# Mutating a minibinder against an integron-associated effector binding protein

The binder covered a largely hydrophobic surface on its target, an integron-associated effector binding protein domain-containing protein from Bacilli. Two helical stretches supplied aromatic and aliphatic side chains, and neighboring strands and polar loops completed the site. The 66-residue starting design met this surface mainly through a helix, the loop leading into it, and a strand.

Target sequence: MELTIIEKIRTNNFTEALVAEKIMTLWQTALNKLSEKPEVIYALYDNYQSDYRGDYDLSIAWSGNQAKGTKEINPNKNYREFLVDPELEQGVFVKWQEIWALEEAGLLVRAYGTDYEIYDNQGNISIFIEIK

Starting binder sequence: QDSENVREFRLRYVDEDGEPQVARFRVTRDGRKLTFEQLDDVPLPRNAPILGAFMPSVFYAFRRPQ

All structures and binding outcomes here were computed predictions, not measurements. Every mutation was made in the binder, and each variant was built on and compared with the running best, initially the starting design.

## R32S and P45E

The R32S/P45E variant was predicted to bind the target worse. Binder R32, in a loop, had rested against target S35 and hydrogen-bonded to its backbone, while P45, in another binder loop, had only grazed target A20. The variant could not be placed reliably. Serine's shorter reach or the loss of proline's rigidity may have mattered, but the two were not separated, and both mutations were dropped.

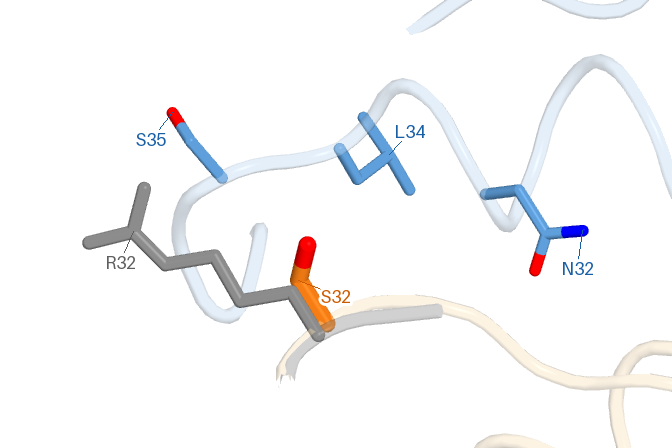
R32S near target N32, L34 and S35, with the old side chain in gray, the new one in orange and target residues in blue. Here and below, any dashes link polar atoms that lie close in one sampled model; the description keeps to bonds found in a majority of the models.

## L34V and M55E

Owing to L34V and M55E, the modelled complex weakened, and the pair was discarded. Binder L34 had hydrogen-bonded to target N32 through its strand backbone, which valine could in principle also do. M55, on the binder helix, had nestled against target M24, W27 and Q28. A charge on that mostly nonpolar patch seemed the likelier problem, although neither mutation was tested alone and no dependable structure emerged.

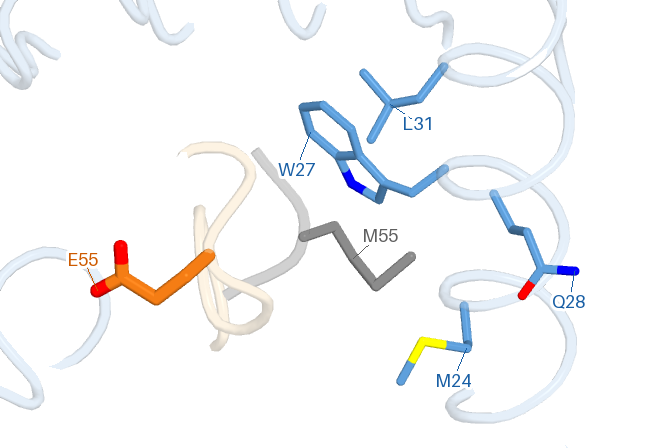
M55E among target M24, W27, Q28 and L31, with the variant laid onto the earlier design's pose.

## I50L

By the model's reckoning, the I50L variant was about as good a binder as the running best. Both isomers leaned on target F93 from the helix, suggesting that this contact tolerated a change in branching. Binder R32 and R63 picked up contacts with target N32 and E36, respectively, without evident benefit, and I50 stayed.

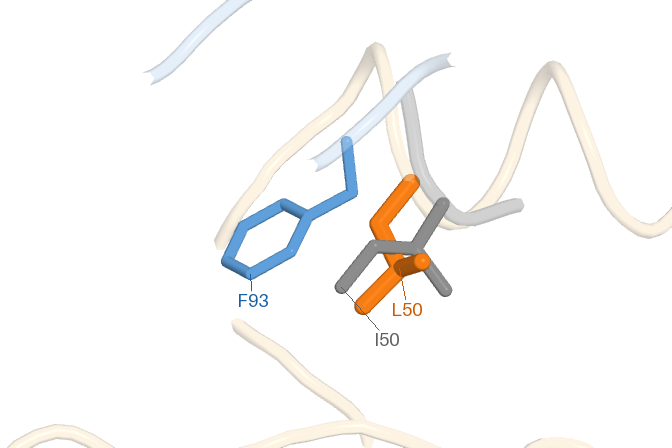
I50L beside target F93.

## F54E

Following F54E, the binder was expected to hold the target more weakly. F54, on the binder helix, had only brushed target M24, and the variant's placement was uncertain, so direct contacts did not explain the loss. The ring may have supported the binder's own fold in a way that charged glutamate could not. F54 was retained.

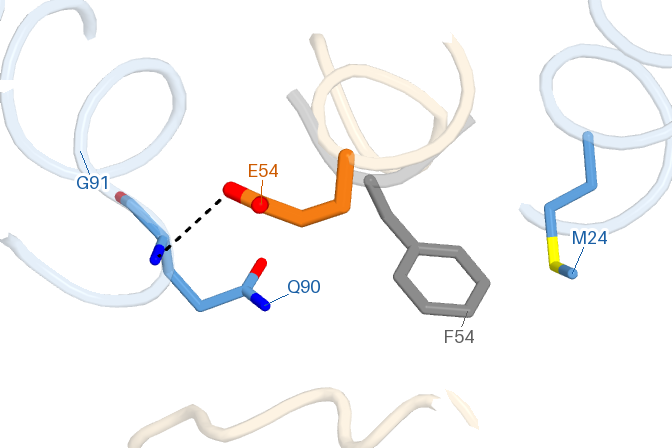
F54E with target M24, Q90 and G91.

## L34Y

L34Y left predicted binding basically where it was, and was not kept. Tyrosine preserved the strand's hydrogen bond to target N32, as might be expected of a bond made by the binder's backbone. Elsewhere, the backbone bond from binder G52 to target Y119 disappeared at no apparent cost.

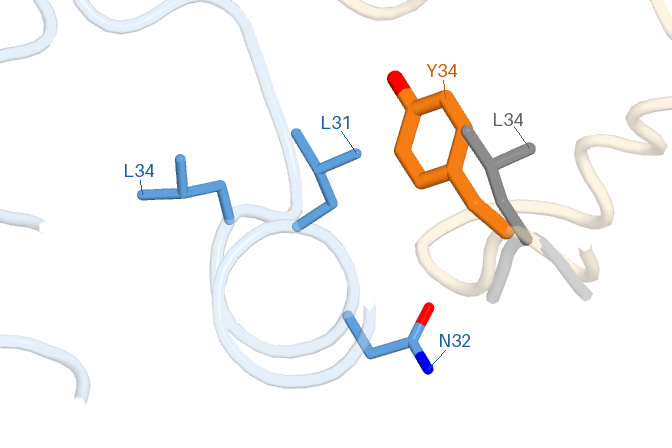
L34Y near target L31, N32 and L34.

## N47D and F59W

The N47D/F59W variant was predicted to bind about as well as the running best. In the binder loop, aspartate lay against target F93 just as the similarly sized asparagine had. On the helix, tryptophan kept phenylalanine's contacts with target L31, L34, P38 and I41 and added a hydrogen bond to the L31 backbone. The packing partners were thus unchanged, and neither mutation was carried forward from this variant.

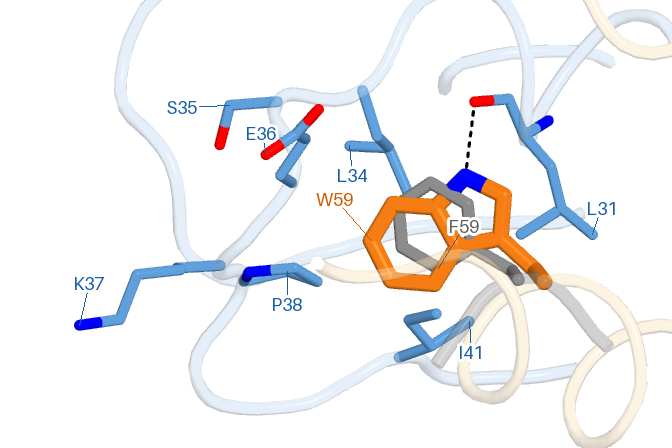
F59W with target L31, L34, P38, I41 and neighboring loop residues.

## R63K

With R63K, the computed complex stayed about as stable as before. Arginine on the binder helix had lain along target K37, whereas lysine scarcely reached it. That contact between like-charged residues apparently contributed little, and the running best stood.

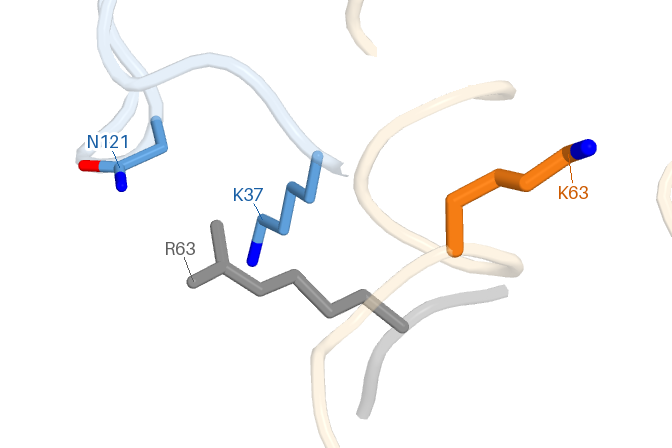
R63K near target K37 and N121.

## F59W

The model rated the variant with F59W alone as roughly level with the running best. The larger ring still met target L31, L34 and P38 but no longer I41, while binder R32 shifted its packing from target S35 to E36. The patch seemed to accept the extra bulk without rewarding it in this design, so F59 remained.

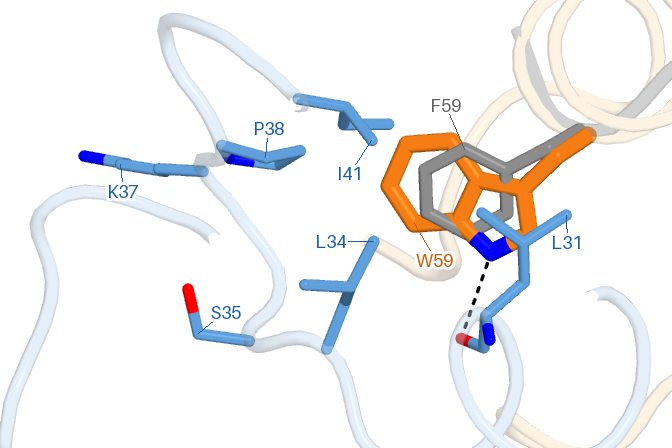
F59W among target L31, L34, S35, K37, P38 and I41.

## K33T

Following K33T, the binder was expected to bind about as strongly as before. Lysine and threonine both only skimmed target N32 from the strand, which may explain why length and charge mattered little. Binder G52 again lost its backbone bond to target Y119. The starting design remained the running best.

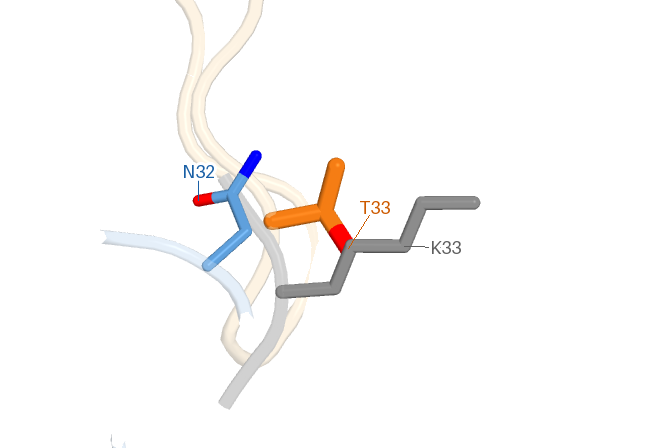
K33T beside target N32.

## N47F

N47F pushed predicted binding upward. Asparagine in this binder loop had contacted only target F93, but phenylalanine also reached target W96 and W100. A nonpolar ring plausibly covered this aromatic cluster better than the small, polar asparagine or aspartate could. Although binder P49 lost contact with target V92, this variant became the running best.

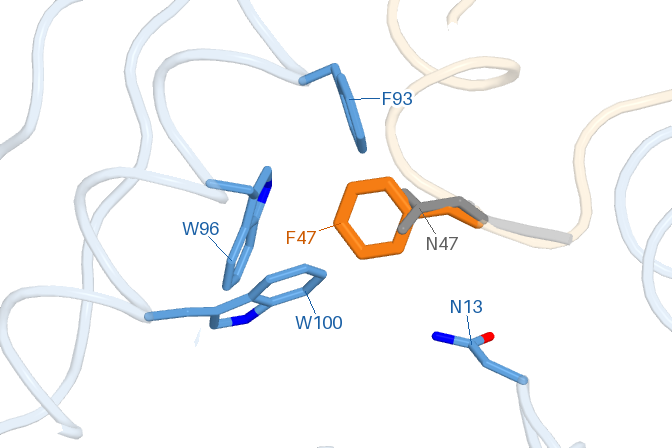
N47F with target N13, F93, W96 and W100.

## A53M and F59I

The A53M/F59I variant was predicted to bind far worse. On the binder helix, the small A53 had sat against target V92, and F59 had spanned target L31, L34, P38 and I41. Methionine may have crowded the first site, or isoleucine may have filled the second poorly. Without a trustworthy structure or separate tests, the cause stayed open, and both mutations were dropped.

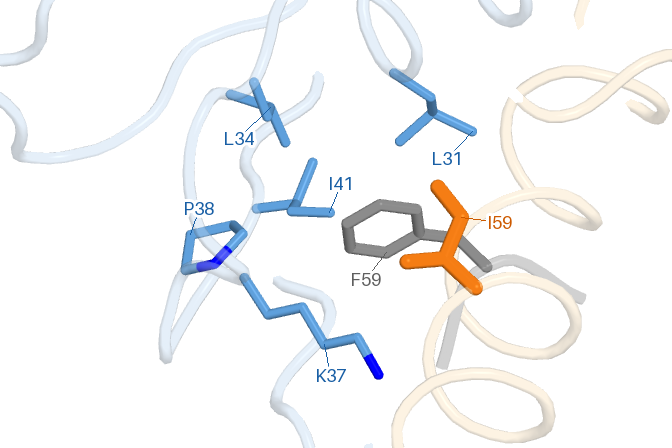
F59I near target L31, L34, K37, P38 and I41, with the variant laid onto the earlier design's pose.

## A48K

Owing to A48K, the modelled complex weakened sharply. In the running best, this alanine on the binder helix had tucked against target I23 and Y45. The variant had no reliable binding arrangement, probably because a long, charged side chain did not fit a space suited to a methyl group. A48 was kept.

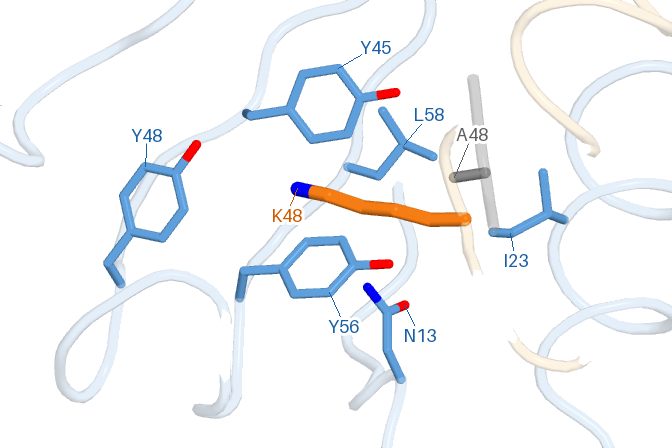
A48K among target N13, I23, Y45, Y48, Y56 and L58.

## F59W on the N47F background

By the model's reckoning, F59W now gave a stronger binder than the running best, and it was carried forward with N47F. Tryptophan retained target L31, L34, P38 and I41 and extended to K37. Binder Y60 also gained contact with target K37, and binder P49 regained target V92, while binder R32 lost its hydrogen bond to the target S35 backbone.

Broader coverage of the target loop may have helped. Since the same mutation had been neutral in the starting design, its value appeared to depend on the rest of the binder, though the contacts did not establish how.

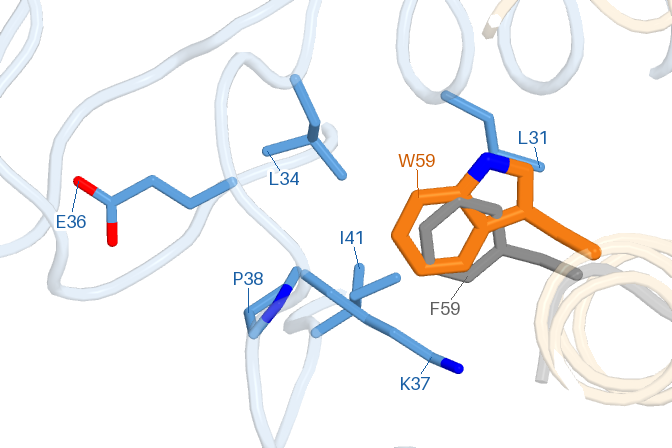
F59W with target L31, L34, E36, K37, P38 and I41.

## P49Q and P56H

Following P49Q and P56H, the binder was expected to bind more strongly, and both mutations joined the running best. Binder P49 had touched target V92, W96 and E117. Glutamine instead hydrogen-bonded to target N13 and lay against Y45, F93, W96 and W100. At binder position 56, histidine kept proline's contacts with target W27 and Y119 and added I41.

Nearby, binder L44 gained target A20, and binder F47 exchanged target W96 for N13 and F14, while binder W59 and Y60 both let go of target K37. The longer side chains may have filled the site more fully, and replacing prolines may have relaxed the helix. Neither mutation could be credited alone.

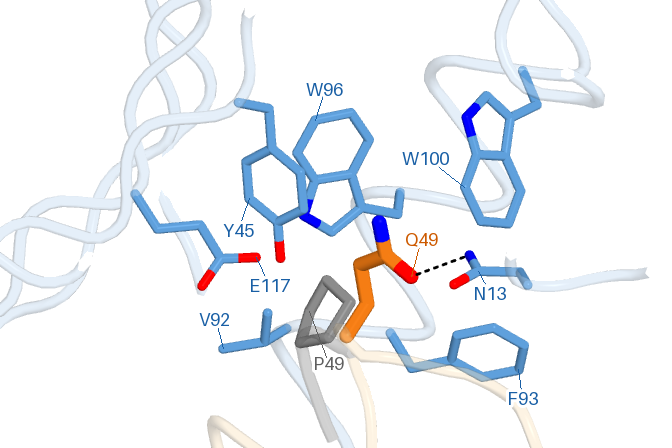
P49Q among target N13, Y45, V92, F93, W96, W100 and E117.

## L44A

L44A drove predicted binding steeply downward and was rejected. Leucine in the binder loop had rested on target A20, whereas alanine made no lasting contact. Binder R46 lost its hydrogen bonds to the backbone of target N13 and F14 while gaining contact with W100, and binder F36 lost its packing against target Q28. These wider changes suggested that leucine helped hold the loop and its surroundings in position.

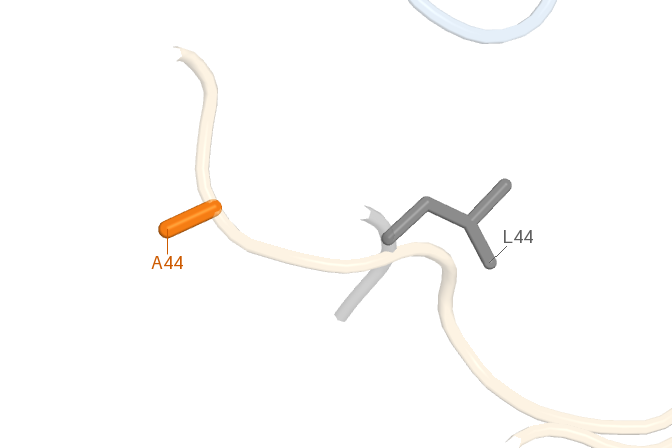
L44A, with the old binder laid onto the new pose and no target residue close enough to be drawn.

## Y60F

The Y60F variant was predicted to bind about equally well. Tyrosine on the binder helix had contacted target N121 and G123 and hydrogen-bonded to the G123 backbone. Phenylalanine lost that bond but kept the packing and added target Q122. The hydroxyl therefore seemed dispensable, though with nothing gained overall, Y60 stayed.

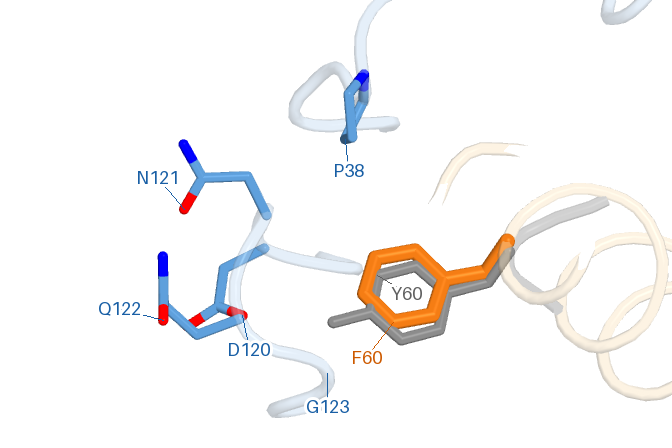
Y60F near target P38, D120, N121, Q122 and G123.

## L34N and L44I

With L34N and L44I, the computed complex became much weaker, and neither mutation was kept. Binder L34 had made its backbone bond to target N32, and binder L44 had met target A20, but the variant could not be positioned with confidence. Polar asparagine may have unsettled a strand that had accepted tyrosine, or isoleucine's branching may have distorted a loop already sensitive to alanine. Their effects were not separated.

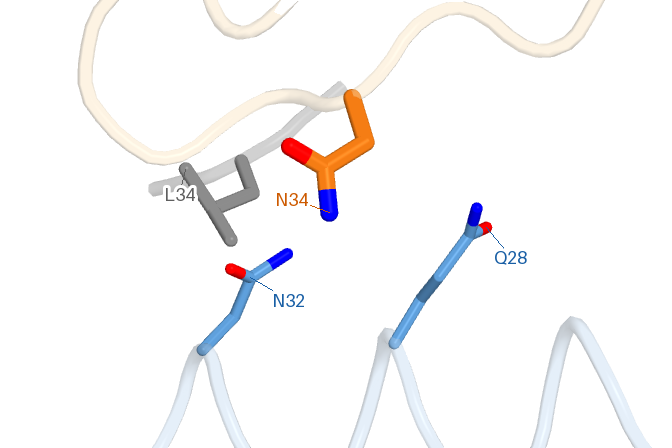
L34N beside target Q28 and N32.

## The resulting design

The overall best design carried N47F, P49Q, P56H and F59W. It was predicted to bind far better than the starting design, and its interface was modelled with confidence.

Final binder sequence: QDSENVREFRLRYVDEDGEPQVARFRVTRDGRKLTFEQLDDVPLPRFAQILGAFMHSVWYAFRRPQ

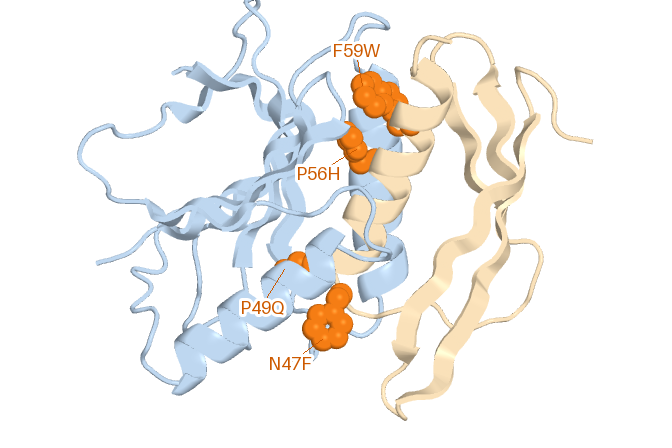
The whole final complex, with the target in pale blue, the binder in pale orange and the side chains that differ from the start as orange spheres.

## What this target wanted from a binder

The predictions favored broad coverage of the target's aromatic cluster of F93, W96 and W100, with phenylalanine at binder position 47 and an aliphatic residue at 50. They also preferred binder Q49 and H56, as a pair, to the original prolines. The glutamine combined aromatic contacts with a hydrogen bond to target N13, and the histidine lay among target W27, I41 and Y119.

Hydrophobic side chains carried much of the remaining modelled interface: binder L44 at target A20, binder L51 and M55 along the target helix from A20 to Q28, and a large aromatic at binder position 59 against target L31, L34 and I41. Tryptophan was preferred there once F47 was present. Binder A48 and A53 stayed small, facing target I23 and V92, while positions 33, 34, 60 and 63 each tolerated a substitution without gain.

The predictions argued most directly against lysine at binder position 48, trimming L44 to alanine, and glutamate in place of F54. They also disfavored R32S/P45E, L34V/M55E, A53M/F59I and L34N/L44I, though only as pairs. Overall, they favored extending packing where the target had room, keeping small residues at close contacts, and keeping new charges away from the nonpolar center of the site.